The target, a bacterial DUF3291 domain-containing protein: MEFHLAQINIGKMLAPIDSSVMAEFVANLDRINALAENSEGFVWRLKDDSNNATTIKVYNDDLIIVNMSVWEHPDYLFQYVYQSAHVEIFKRRKEWFERMSEMHMVLWYVPAGHKPSVNEAVEKLNFLRNNGETPLAFTFRKRFTAEEAASYNV

The starting design, a 78-residue minibinder: GLGALKAKEKRVIKAIRKALKKLKKRLPKVEVTFKDGNVTLKNKKVDLKDEAARDMIFKVEDLMDELDETEDDIKAAQ

Structure prediction before any mutation:
Amino acid sequence: MEFHLAQINIGKMLAPIDSSVMAEFVANLDRINALAENSEGFVWRLKDDSNNATTIKVYNDDLIIVNMSVWEHPDYLFQYVYQSAHVEIFKRRKEWFERMSEMHMVLWYVPAGHKPSVNEAVEKLNFLRNNGETPLAFTFRKRFTAEEAASYNV
Amino acid sequence: GLGALKAKEKRVIKAIRKALKKLKKRLPKVEVTFKDGNVTLKNKKVDLKDEAARDMIFKVEDLMDELDETEDDIKAAQ
């Protein structure tokens, strides 16, 4: 069975998405999303009719914003995250987002063609928070293969 | 207190400089700037199979998060 790599990260905005505080973050969203879509190994990203995920609500909190995507392999996502303009937005995160003390991003494998739901992603994030990095839910701090994930006993 | 937090800040900054020195040795073409509490990396193209270089990048990120937290704690203590 062929597997792809799913990713979600979450942030809690300092102010509503349409505020002046968030304006420059929002101004960069289309560019960062287009960079991802044009990156090697990109498969899919979560978005609504406005071409981003800013209206998708999770945790019953209007200030939570999510970014979720699927890639052919973790190395392609790594290349996008660490070798692109995404780093510049990360440097400025304090202008837009509260610092989070708990894990706020997770990676996991999905069957090729599967488009994960937000609920699935939240369950993976909770699993990571409760268990640390395992083949079922991890971060770039520890690498796992799809084969390790498929054979892992909970 | 404030004195302990400022001592922690100095230790974290020193750890960042050490981690950046190791990263520069591993990735000689990377351009590193550490100024005003911020790290900038340019020419950071990494062989995707080079786990040591990836780990060094992650170490820098973890230290920067610690510095941000310490600086926030210092502001809160003032």
């Amino acid at each position: 069975m062929e597997f792809h790599l799913a990713q979600i990260n979450i942030g809690k905005m300092l102010a509503p998405i349409d505020s002046s505080v968030m304006a420059e973050f929002v101004a960069n969203l289309d560019r960062i999303n287009a960079l991802a879509e044009n990156s090697e190994g990109f498969v899919w990203r979560l978005k609504d009719d406005s071409n981003n995920a800013t209206t998708i609500k999770v945790y019953n909190d209007d200030l939570i914003i999510v970014n979720m995507s699927v890639w052919e392999h973790p190395d392609y996502l790594f290349q996008y995250v660490y070798q692109s303009a995404h780093v510049e937005i990360f440097k400025r995160r304090k202008e837009w987002f509260e610092r989070m003390s708990e894990m706020h991003m997770v990676l996991w494998y999905v069957p090729a063609g599967h488009k994960p739901s937000v609920n699935e992603a939240v369950e993976k994030l909770n699993f990571l928070r409760n268990n640390g990095e395992t083949p079922l839910a991890f971060t770039f701090r520890k690498r796992f293969t799809a084969e390790e994930a498929a054979s892992y006993n909970v | 207190g404030l004195g302990a937090l400022k001592a922690k800040e100095k230790r974290v900054i020193k750890a960042i400089r050490k981690a950046l020195k190791k990263l520069k040795k591993r990735l000689p073409k990377v351009e590193v700037t550490f100024k005003d509490g911020n790290v900038t990396l340019k020419n950071k193209k990494v062989d995707l199979k080079d786990e040591a270089a990836r780990d060094m990048i992650f170490k820098v990120e973890d230290l920067m998060d610690e510095l941000d937290e310490t600086e926030d704690d210092i502001k809160a203590a003032q």

The site combined aromatic target residues (Y76, F78, Y82, F140) with basic ones (K91, R93, K94, R99, R141, R143) and the acidic D75. The binder faced it mainly through helix 2 and the preceding loop. All structures were computed, and every change in binding was a prediction, not a measurement. Each mutant was compared with its parent sequence, the best design up to that point.

## Mutant 1: F58L

Predicted affinity increased following F58L. In helix 2, leucine lay against target F78, Y82, F140 and R141, as phenylalanine had. The smaller, aliphatic side chain may have fitted this patch better, even though binder E61 lost its polar bonds. F58L was kept.

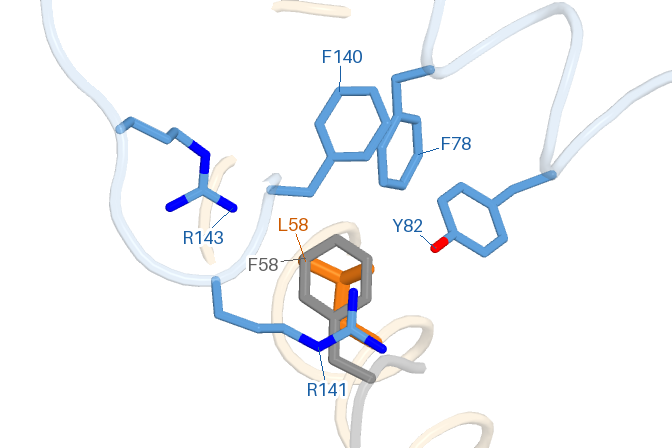
F58L, with the old side chain in gray, the new one in orange, and target F78, Y82, F140, R141 and R143 in blue. Here and below, any dashes link polar atoms that lie close in one sampled model; only those that persist from model to model count as bonds in the text.

## Mutant 2: L58Q

The L58Q mutant was predicted to bind far less tightly than the parent sequence. It could not be placed reliably on the target, so its contacts were unknown. A polar amide probably made a poor partner for the aromatic patch.

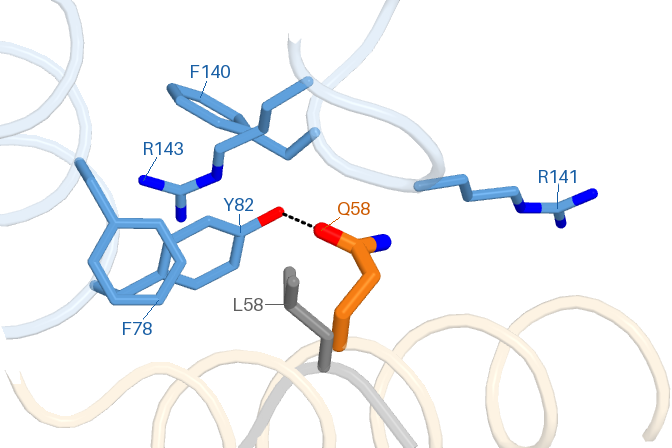
L58Q beside target F78, Y82, F140 and R141.

## Mutant 3: K44V

Modelled binding improved with K44V. The loop lysine had made hydrogen bonds and packing contacts with target Y82 and Q83, which valine only grazed. The benefit may have been indirect, since binder E61 regained its bonds to target Y82 and R141. K44V joined the parent sequence.

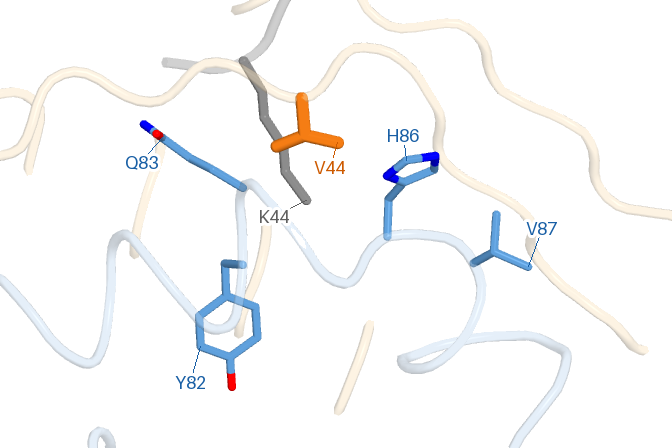
K44V near target Y82, Q83, H86 and V87.

## Mutant 4: E61D and E69D

Swapping in E61D and E69D left predicted binding about the same. The shorter D61 still reached target Y82 and R141, though not F90. Binder D69 gained a salt bridge to target R99 as binder D72 lost its own, perhaps an even trade. Neither mutation was kept.

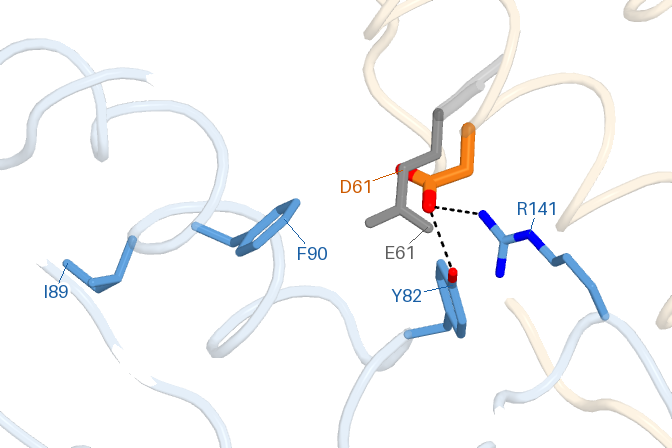
E61D with target Y82, I89, F90 and R141.

## Mutant 5: E51H

Computed affinity rose following E51H. Glutamate at this helix 2 position had only brushed target R143 in the parent sequence. Histidine rested against that arginine and hydrogen-bonded to it, suggesting that close contact was worth more here than opposite charge. E51H was carried forward.

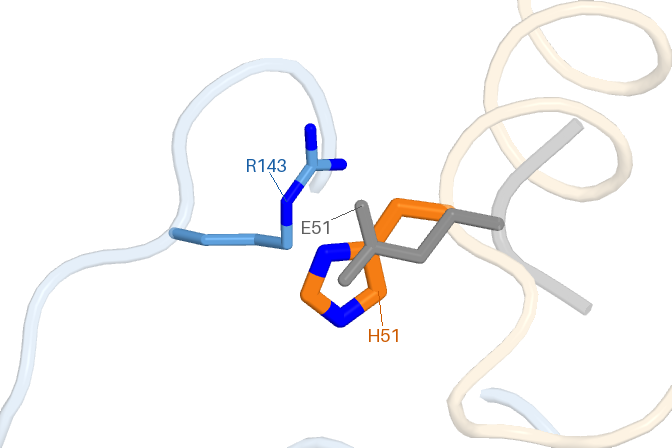
E51H next to target R143.

## Mutant 6: R54E and D55L

The mutant carrying R54E and D55L was expected to bind less tightly. Position 54 traded a salt bridge with target D75 for one with R143, but brought negative charge close to D75. Binder L55 touched target R141 and gave up aspartate's bridge to R143. Either cost could have contributed.

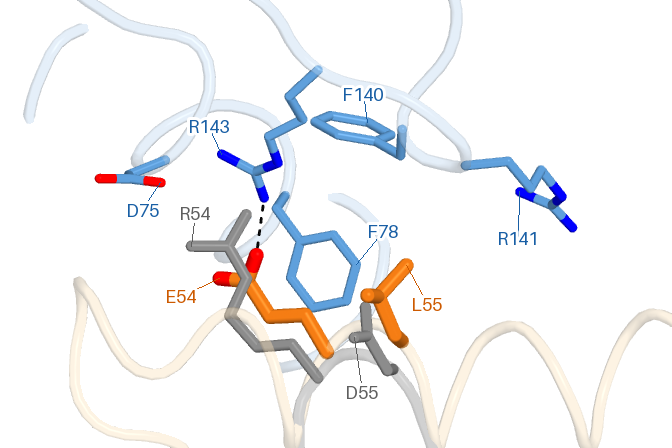
R54E and D55L among target D75, F78, R141 and R143.

## Mutant 7: D62E

Predicted binding worsened with D62E. Both acids formed a salt bridge with target R141, but binder L58 and E61 lost their contacts with that arginine. The longer side chain may have shifted a partner shared along the helix.

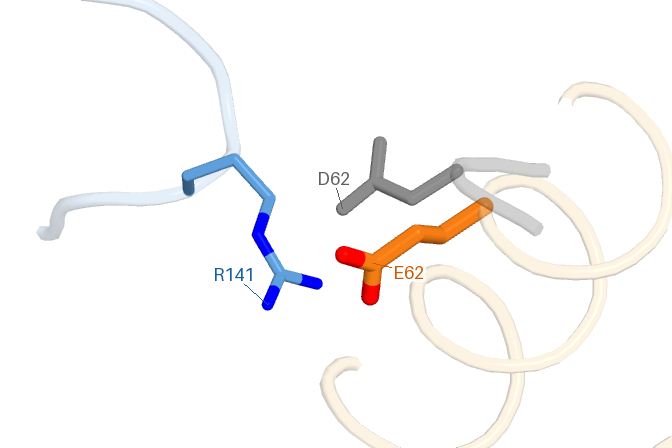
D62E opposite target R141.

## Mutant 8: L58F

Restoring phenylalanine through L58F gave a weaker predicted binder. The ring met the same target residues as leucine, while binder D65 lost its salt bridge to target R93. Extra bulk may have altered how the helix sat.

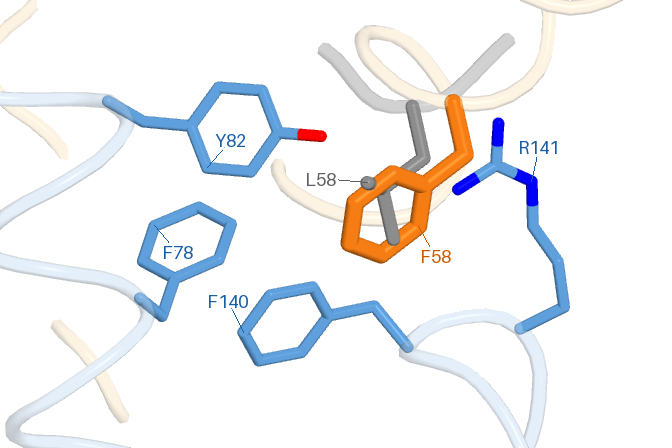
L58F with target F78, Y82, F140 and R141.

## Mutant 9: R54Q and M64Q

Following R54Q and M64Q, modelled affinity increased. Q54 stayed against target F78 and replaced the salt bridge to D75 with hydrogen bonds to both D75 and R143. An amide can donate and accept hydrogen bonds, which plausibly suited a spot between opposite charges. Binder H51 also gained a hydrogen bond to target D75.

Further along helix 2, Q64 skimmed target K91, whereas methionine had lacked a steady partner. Both mutations were kept, and their contributions were not separated.

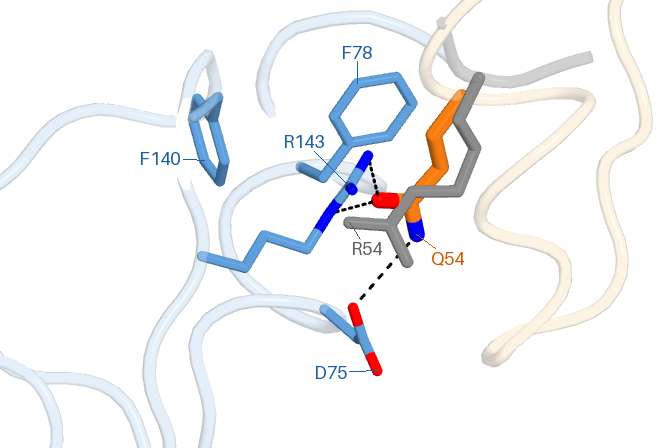
R54Q amid target D75, F78, F140 and R143.

## Mutant 10: V44S and D65N

The mutant with V44S and D65N was computed to bind less tightly. S44 made a backbone hydrogen bond to target Q83, while N65 reduced a salt bridge with target R93 to a hydrogen bond. Losing the charge pair was a plausible cost, though serine may also have mattered.

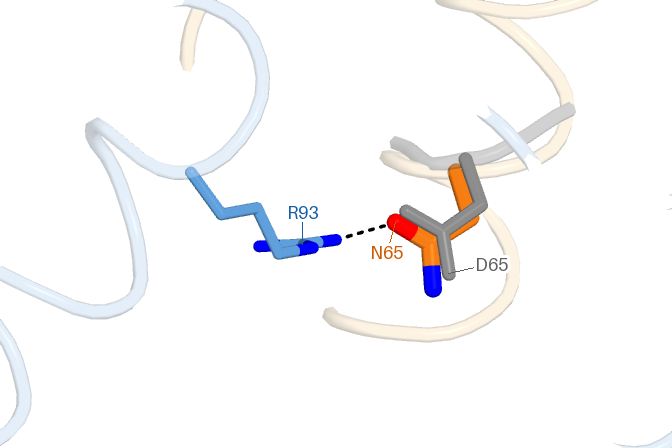
D65N beside target R93.

## Mutant 11: K45R and H51I

With K45R and H51I, predicted binding worsened sharply. Either residue at loop position 45 made only glancing contact with target Q83. Isoleucine lost histidine's hydrogen bond to target D75 and most of its contact with R143, making H51I the likelier, but unproven, cause.

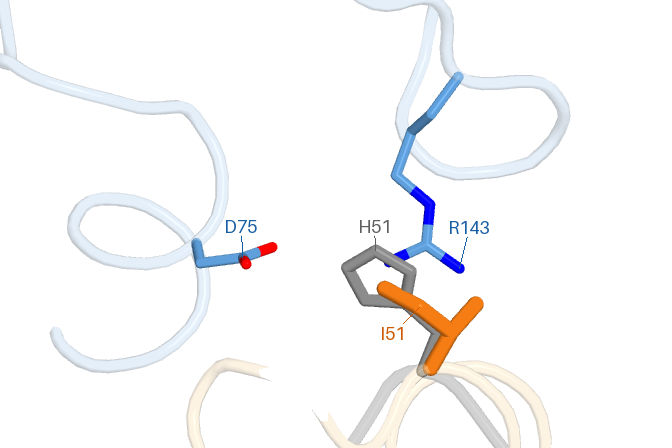
H51I near target D75 and R143.

## Mutant 12: L48Y

Swapping in L48Y left a much weaker binder in the prediction. The loop leucine had nestled against target D75 and Y76, but tyrosine kept only D75. Its large, flat ring was perhaps a poor match for this surface.

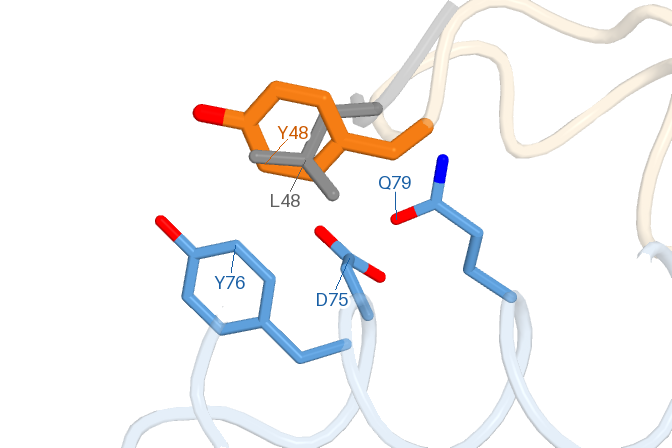
L48Y with target D75, Y76 and Q79.

## Mutant 13: K49E

Predicted affinity was maintained following K49E. Lysine had scarcely reached target D75, and glutamate made a backbone hydrogen bond to it. Side-chain charge appeared to matter little at this loop position, and the parent sequence retained K49.

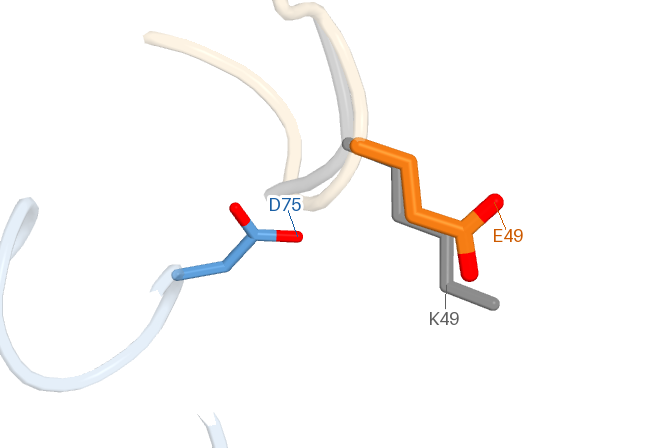
K49E next to target D75.

## Mutant 14: L48V and L58P

The mutant combining L48V and L58P was predicted to bind far less tightly. The shorter valine lost target Y76, and proline lost target R141. Proline also lacks the backbone NH that supports a helix, so it may have distorted helix 2, but the two effects could not be separated.

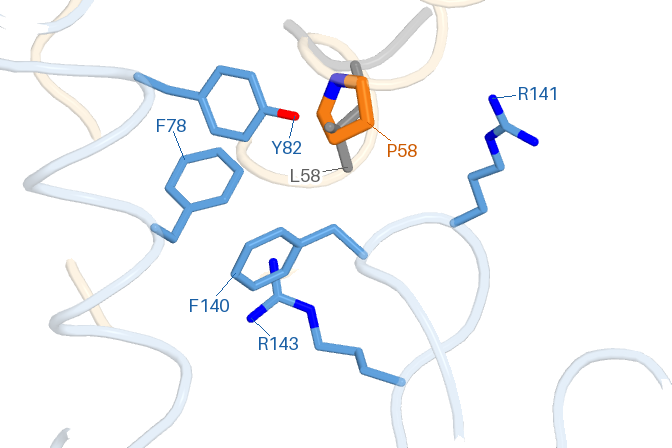
L58P among target F78, Y82, F140 and R141.

## Mutant 15: L58F

With L58F, now in a parent sequence carrying Q54 and Q64, computed binding worsened greatly. Phenylalanine kept the aromatic contacts but lost target R141. Binder Q54 lost its bond to target D75, and binder I57 came away from target F78, consistent with a bulky ring crowding its neighbours.

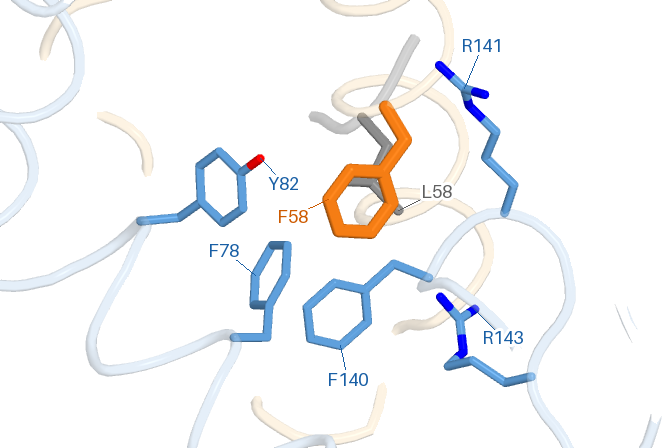
L58F beside target F78, Y82, F140, R141 and R143.

## Mutant 16: Q54K and L58Q

Introducing Q54K and L58Q produced a far weaker predicted binder. Lysine formed a salt bridge with target D75 but dropped the bond to R143. Q58 retained target F140 and R141 while losing F78 and Y82. Given its earlier result alone, L58Q could have explained much of the decline.

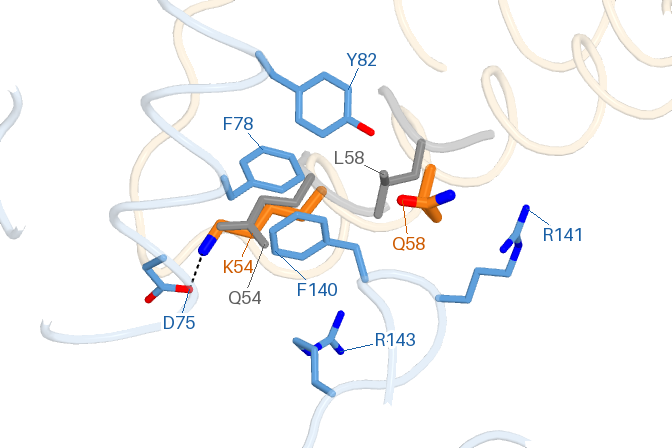
Q54K and L58Q with target D75, F78, Y82, F140, R141 and R143.

## Mutant 17: H51Q

Modelled affinity decreased following H51Q. Glutamine still leaned on target R143 but lacked the hydrogen bond to D75. Polarity alone seemed insufficient, and histidine's rigid ring may have been better shaped to serve both partners.

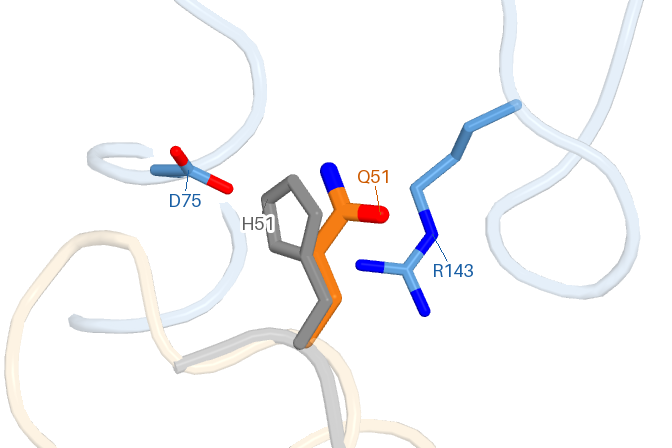
H51Q alongside target D75 and R143.

## Mutant 18: V44Y and L48R

The mutant bearing V44Y and L48R was expected to bind less tightly. Tyrosine gained a hydrogen bond to the backbone of target Y82, and arginine preserved leucine's contacts with target D75 and Y76. These local contacts did not explain the decline, although binder H51 lost target R143 and binder Q54 lost its bond to target D75.

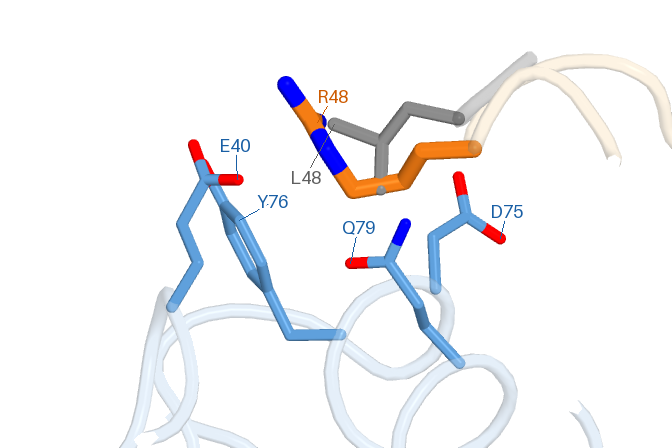
L48R near target E40, D75, Y76 and Q79.

## The final design and what the target favored

The best design carried K44V, E51H, R54Q, F58L and M64Q, and its predicted binding was far better than that of the start.

Its sequence: GLGALKAKEKRVIKAIRKALKKLKKRLPKVEVTFKDGNVTLKNVKVDLKDHAAQDMILKVEDLQDELDETEDDIKAAQ

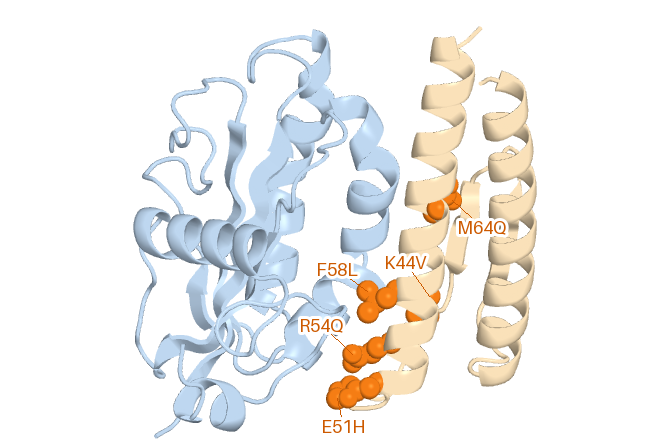
The final complex, with the target in pale blue, the binder in pale orange, and side chains that differ from the start as orange spheres.

The predictions favored a medium-sized aliphatic residue, leucine, at binder position 58, set against target F78, Y82, F140 and R141, with binder I57 alongside. Near the oppositely charged target D75 and R143, they favored side chains able to donate and accept hydrogen bonds: histidine at 51 and glutamine at 54, the latter introduced only together with Q64. In the binder loop, leucine at 48 and valine at 44 fared best.

The favored design also kept binder acids D55, D62, D65, D68 and D72 paired with target R143, R141, R93, K94 and R99, respectively. Single mutations argued against phenylalanine or glutamine at 58, tyrosine at 48, glutamate or glutamine at 51, and a longer acid at 62. Paired mutations argued, less directly, against proline at 58, isoleucine at 51, an acid at 54, and removing the charge at 55 or 65.